# Pairing a minibinder with a glyoxalase family protein

A methionine sits on one of the target's strands, a greasy side chain in a stretch rich in charged ones. The target is a glyoxalase family protein from Actinomycetes, possibly a single domain of it, and its partner is a 72-residue minibinder. Every structure here is predicted, and every binding outcome is inferred from those models without measurement.

Target sequence: MSVTPIPEGYTSLTPFICVDGAAKAITFYQNVFGAEVIERMDGPDGTVAHAELDFGTGRLQLGDPQEAYQIAAPEPGAAATHSIGLYCPDVDDVVARAEKAGATIREPAQTFVTGDRFASILDPFGQRWTVMTRVEDLTPAERERRVAEWAASAGG

Starting binder: GKRLRVTVYLPLEDGTEVSIDRIEPLAPSDPALRRALGLLDKLAQRLAVKIRAHPQLKVKGMIPVVEVYEKN

Predicted starting complex, target first:
Amino acid sequence: MSVTPIPEGYTSLTPFICVDGAAKAITFYQNVFGAEVIERMDGPDGTVAHAELDFGTGRLQLGDPQEAYQIAAPEPGAAATHSIGLYCPDVDDVVARAEKAGATIREPAQTFVTGDRFASILDPFGQRWTVMTRVEDLTPAERERRVAEWAASAGG
Amino acid sequence: GKRLRVTVYLPLEDGTEVSIDRIEPLAPSDPALRRALGLLDKLAQRLAVKIRAHPQLKVKGMIPVVEVYEKN
Repeated sequence: MSVTPIPEGYTSLTPFICVDGAAKAITFYQNVFGAEVIERMDGPDGTVAHAELDFGTGRLQLGDPQEAYQIAAPEPGAAATHSIGLYCPDVDDVVARAEKAGATIREPAQTFVTGDRFASILDPFGQRWTVMTRVEDLTPAERERRVAEWAASAGG
Repeated sequence: GKRLRVTVYLPLEDGTEVSIDRIEPLAPSDPALRRALGLLDKLAQRLAVKIRAHPQLKVKGMIPVVEVYEKN
């Protein structure tokens, strides 16, 4: 049996995020994003050493801080160093659930000329997300035209 | 479709435990026992790495749990 270098169910990228309170973060991601837990390693103190969540067409790994890994949870109030983009069937529904579960709505859901409806949120664990739903399919030519028209009016 | 869940618990002498579990799809033709043993070996190795990094943890035993179930 030959090895499959990129296993089924994975893409070339699988982010790992460090969050303080990973057990609660897993619950948040299950309830808000509909993620399913594939793998979870629990330590003796109730911390999560490593977990992997399935979002259907993408996977996310996470865990509580561990000194040996030299990766830190986000500092409260600090500028984000990254944001994770999440396509979903209904961004408005996700934003409503996220806000009810304690996330900050940084940019409310809005539709851009390229056919994406998007919002920006900061979850209770300090992780930044851009949540998106494709609401209109455009050809590459139509997208370019609309972006050019939008840029001309914004620059005007 | 069918899912295979394998969990390994390592009870510690102080009454706490460490654990790992993983869920994978199981095709109807897959031999569940062979898949479970292979996954168990992988999970045990991952736990061993973590325990080696924390030698103060005194492991009392290892308890594997295997579950096959249907996901709607």

The binder's second strand pairs with the target's strand through backbone hydrogen bonds to target I38, R40 and D42. Binder side chains from that strand and the first helix meet target E39 and M41. Each mutant is compared with the parent sequence, meaning the best design so far.

## The helix and the pairing strand

Problem: Is this binder improved by changing R to T at position 46, in its first helix?

Solution: It appears not; predicted binding worsens. Binder R46 forms a salt bridge with target E39, while the mutant has no reliable placement. Threonine is short and neutral, so losing that charge pair is a likely cause.

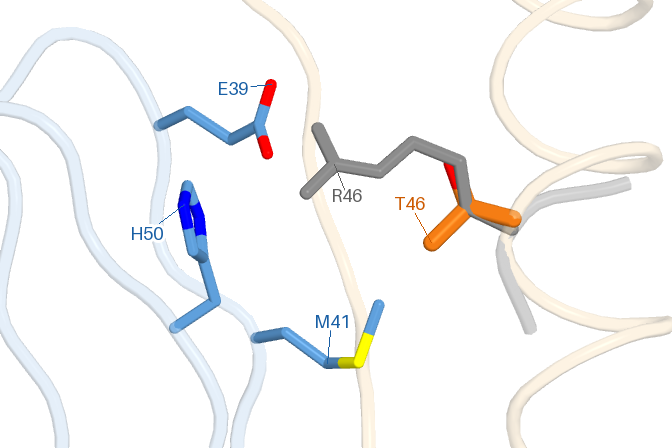
R to T at position 46, overlaid on the parent's pose, with the old side chain gray, the new one orange, and target E39, M41 and H50 blue. Only one of the repeated predictions is pictured each time, with dashes for its possible hydrogen bonds; the text follows the consensus of the predictions, so the two can differ.

Problem: What does E to D at position 17, in the binder's second strand, do to binding strength?

Solution: Predicted strength is about the same. Either acid only grazes target G43 and P44, so shortening the side chain seems to cost little.

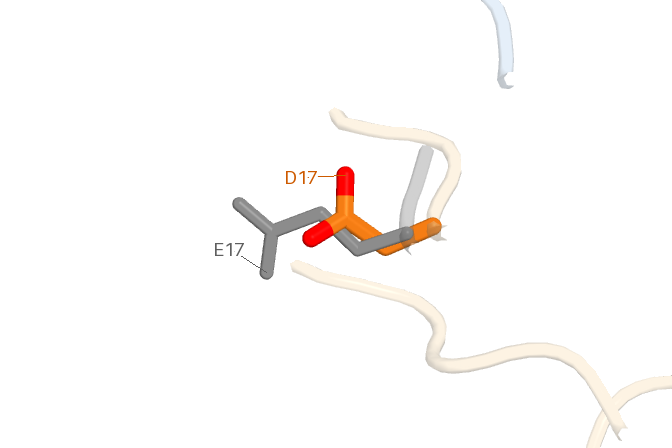
E to D at position 17, with no target residue near enough to draw.

Problem: Should we worry about R to Y at position 22, farther along that strand?

Solution: Yes, binding is predicted to worsen sharply. Binder R22 hydrogen-bonds to target Y10 and lies against E39 in a salt bridge, despite the target's positive R59 nearby. Tyrosine cannot supply that charge, which may explain why the mutant finds no convincing fit.

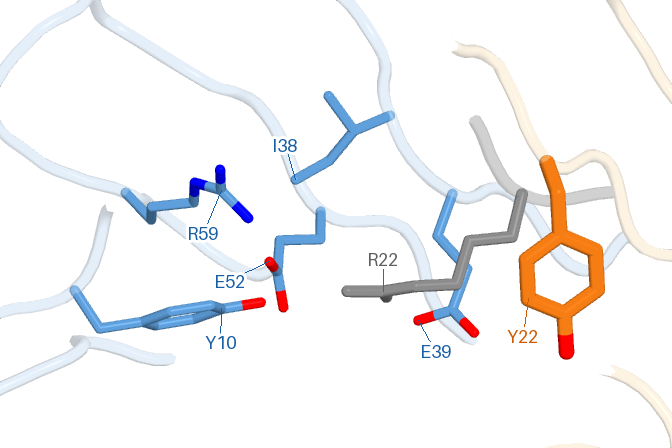
R to Y at position 22, with target Y10, I38, E39, E52 and R59.

Problem: Is T to K at position 16, in the same strand, harmful or helpful?

Solution: Neither, the prediction suggests. Both residues rest against P44 in a target loop, with lysine's carbon chain plausibly standing in for threonine.

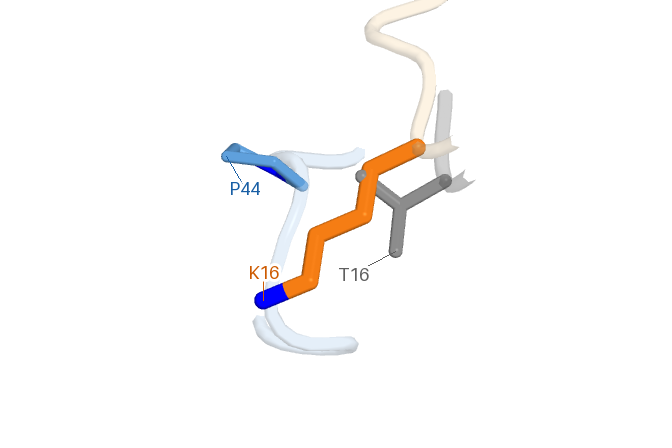
T to K at position 16, beside target P44.

Problem: Would changing V to R at position 18 improve on the parent sequence?

Solution: No, it is a predicted setback. The binder's V18 nestles against target G43 and P44, and the mutant's position is uncertain. A compact, nonpolar side chain probably suits that loop better than a long, charged one.

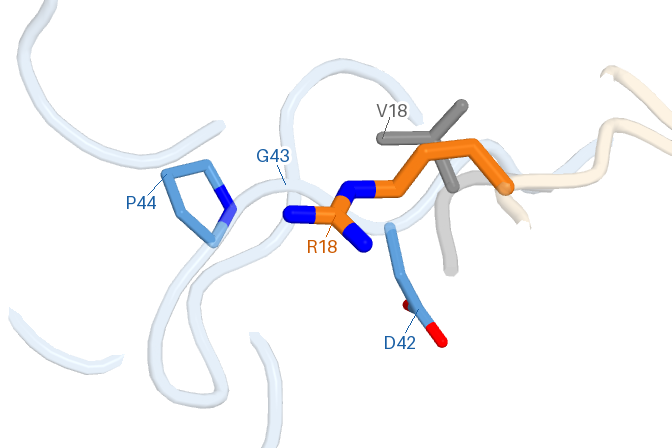
V to R at position 18, with target D42, G43 and P44.

Problem: Would E to L at position 17 make the binder hold the target any differently?

Solution: Yes, more weakly in the model. Binder E17 hardly reaches target G43 and P44, yet the leucine mutant cannot be placed with confidence. The contacts don't explain this loss.

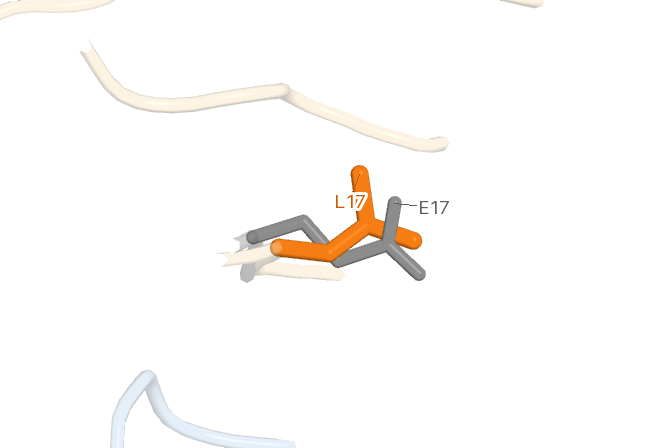
E to L at position 17, with no target residue within drawing range.

## Around the target's E39 and D42

Problem: Is the binder improved by R to W at position 22?

Solution: It appears not; predicted binding falls steeply. No dependable complex emerges to replace arginine's contacts with target Y10 and E39. Tryptophan offers bulk and a hydrogen-bond donor, but apparently these cannot substitute for a flexible, positive side chain.

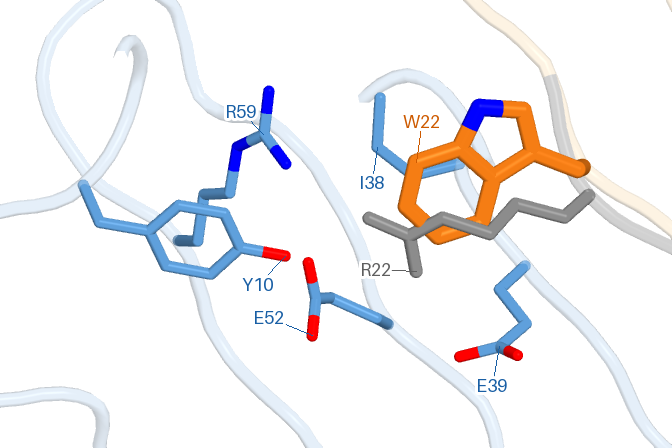
R to W at position 22, with target Y10, I38, E39, E52 and R59.

Problem: How does R to K at position 46 affect binding strength?

Solution: Predicted strength increases, and this mutant becomes the parent sequence. Binder K46 keeps the salt bridge to target E39 and also packs against that residue. Together with the threonine result, this suggests that the position needs positive charge and that slimmer lysine fits better.

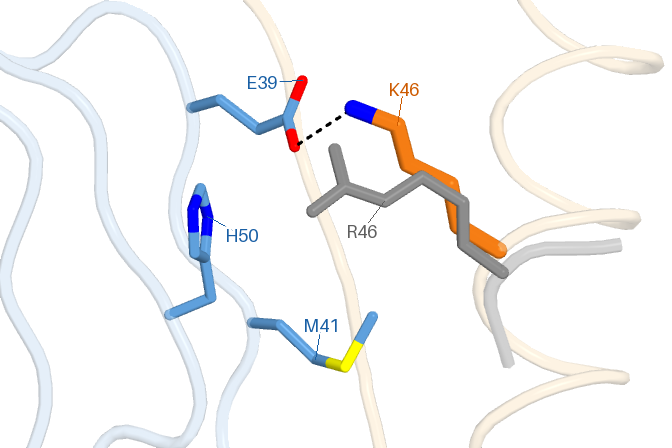
R to K at position 46, with target E39, M41 and H50.

Problem: Is I to R at position 20, in the pairing strand, cause for concern?

Solution: Yes, binding is expected to be far weaker. Binder I20 presses against target E39 and M41, whereas the mutant has no clear docking arrangement. Arginine probably brings too much length and charge to a spot suited to nonpolar packing.

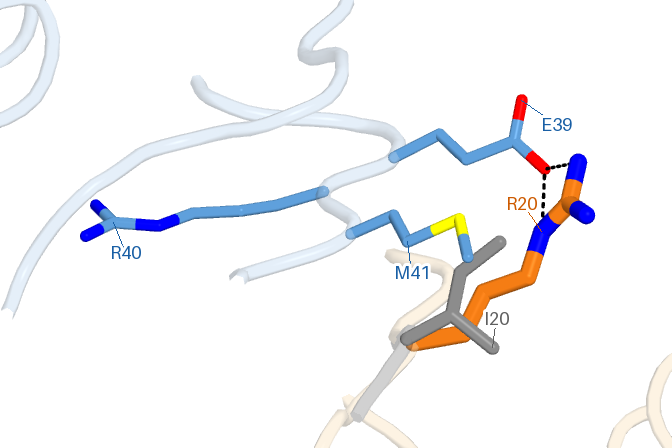
R replacing I at position 20, with target E39, R40 and M41.

Problem: Does S to Y at position 19 help or harm?

Solution: It does considerable harm to predicted binding. Binder S19 pairs with target D42 through the backbone, and the mutant lacks a trustworthy pose. Tyrosine has the same backbone groups, so the contacts alone give no explanation, though its bulk might disturb the pairing.

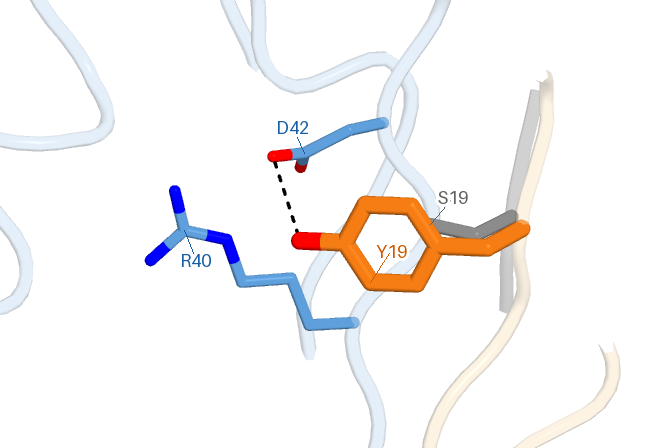
S to Y at position 19, with target R40 and D42.

Problem: Would R to M at position 22 give us a better binder than the parent sequence?

Solution: No, the model shows a large setback. In this parent, R22 touches target I38 as well as Y10 and E39; with methionine, the binding mode is unresolved. Methionine is long and flexible, so its failure points to the importance of arginine's charged, hydrogen-bonding tip.

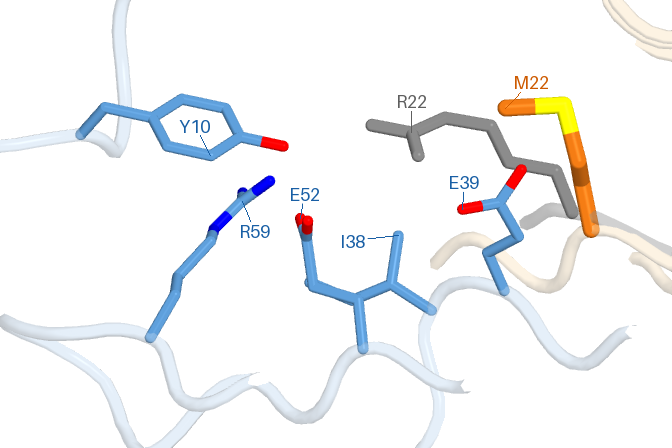
R to M at position 22, with target Y10, I38, E39, E52 and R59.

## The target's loop and adjoining strand

Problem: Would L to M at position 12, in the binder's first strand, alter binding?

Solution: No, it is predicted to be essentially the same. Binder L12 leans on target P44, while M12 makes no lasting target contact. Binder L57 picks up contact with that proline, perhaps compensating. The parent sequence keeps leucine.

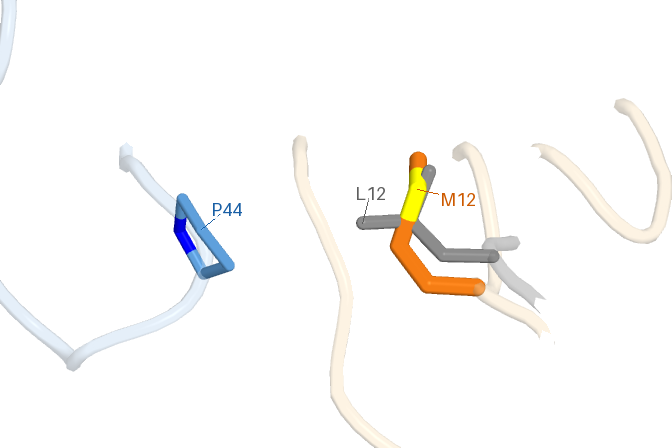
L to M at position 12, near target P44.

Problem: Does V in place of R at position 22 improve the binder?

Solution: It appears not; computed binding is much worse, with no well-defined complex. Valine generally suits strands, but it cannot reproduce arginine's polar bonds to target Y10 and E39. Like the other replacements here, it removes the positive charge, the likeliest shared cause.

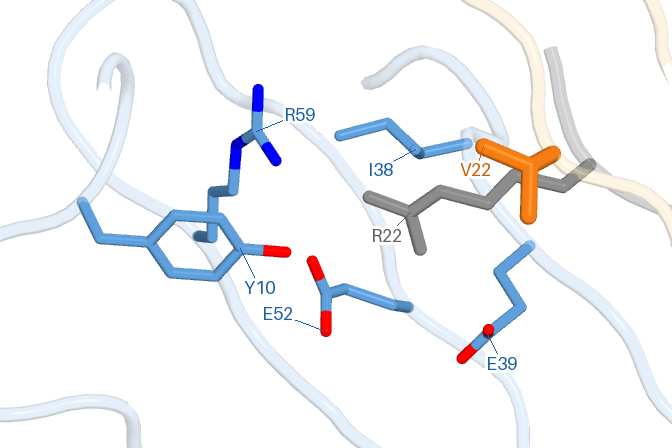
R to V at position 22, with target Y10, I38, E39, E52 and R59.

Problem: What is the impact of D to Y at position 21, in the pairing strand?

Solution: Predicted binding strength increases greatly, and the change joins K46 in the parent sequence. Binder D21 offers a backbone hydrogen bond to target R40. Y21 keeps it and adds packing against target V37 and R40. The broad ring probably covers nonpolar surface that aspartate leaves unused.

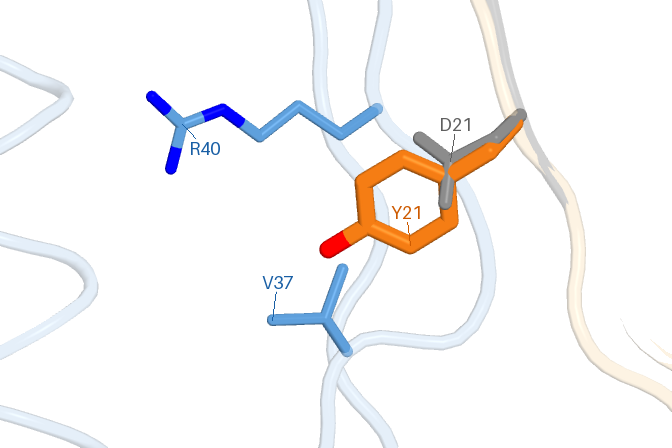
D to Y at position 21, with target V37 and R40.

## Around the target's M41

Problem: Should we be uneasy about I to D at position 20?

Solution: Yes, modelled binding drops dramatically. Isoleucine's packing on target E39 and M41 gives way to an uncertain fit. Aspartate likely sacrifices nonpolar contact while putting a negative charge beside the target's glutamate.

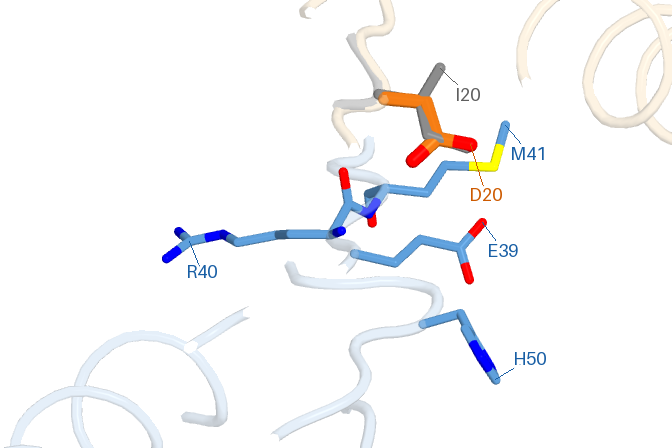
I to D at position 20, with target E39, R40, M41 and H50.

Problem: Is K to Y at position 50, in the binder's first helix, harmful or helpful?

Solution: Helpful, according to the prediction, and the change is carried forward. In the parent, K50 rests on target M41. Y50 holds that contact and reaches target A49, while L57, in a binder loop, settles against target P44. An aromatic ring plausibly covers the nonpolar patch better than lysine does.

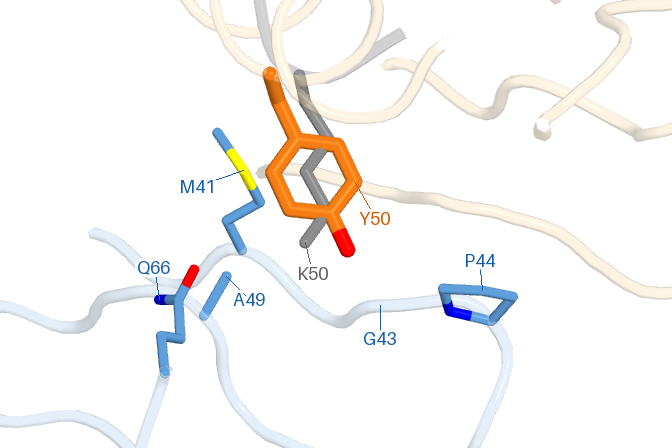
K to Y at position 50, with target M41, G43, P44, A49 and Q66.

Problem: Would trading the parent sequence for the mutant with I to V at position 20 be an upgrade?

Solution: No, it is a predicted sideways move, so isoleucine stays. Binder V20 retains the contact with target M41 but loses the one with E39. This suggests that nonpolar packing against the methionine is what matters most here.

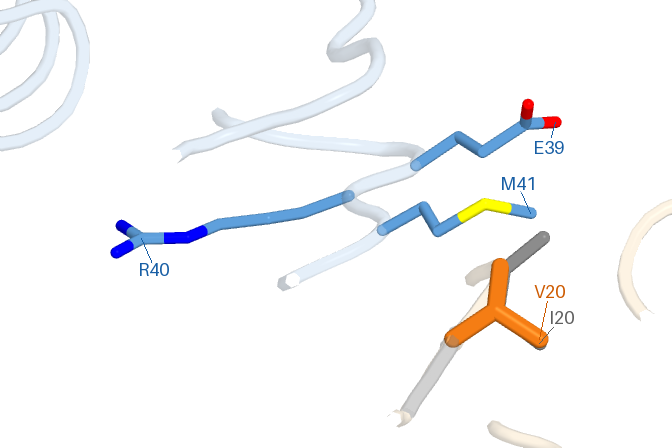
I to V at position 20, with target E39, R40 and M41.

## The whole interface

The best design in the series combines R to K at position 46, D to Y at position 21 and K to Y at position 50. Its interface is confidently modelled, and its predicted binding is far better than the starting binder's.

Final binder: GKRLRVTVYLPLEDGTEVSIYRIEPLAPSDPALRRALGLLDKLAQKLAVYIRAHPQLKVKGMIPVVEVYEKN

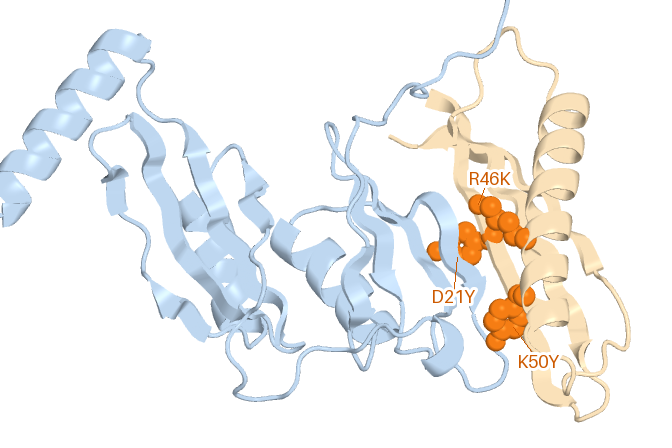
The final complex, with the target pale blue, the binder pale orange and side chains that differ from the start as orange spheres.

The predictions favor a binder strand whose positions 19, 21 and 23 pair with the backbone of target D42, R40 and I38. Along it, they prefer a branched, nonpolar residue at 20 against target M41, tyrosine at 21 over target V37 and R40, and arginine at 22 for target Y10 and E39. From the helix, they favor lysine at 46 beside target E39 and tyrosine at 50 over target M41 and A49.

Binder positions 12 and 16 tolerate the changes tried, and 17 accepts either acid. The models argue against leucine at 17, arginine at 18, tyrosine at 19, charge of either sign at 20, and giving up the positive charge at 22 or 46.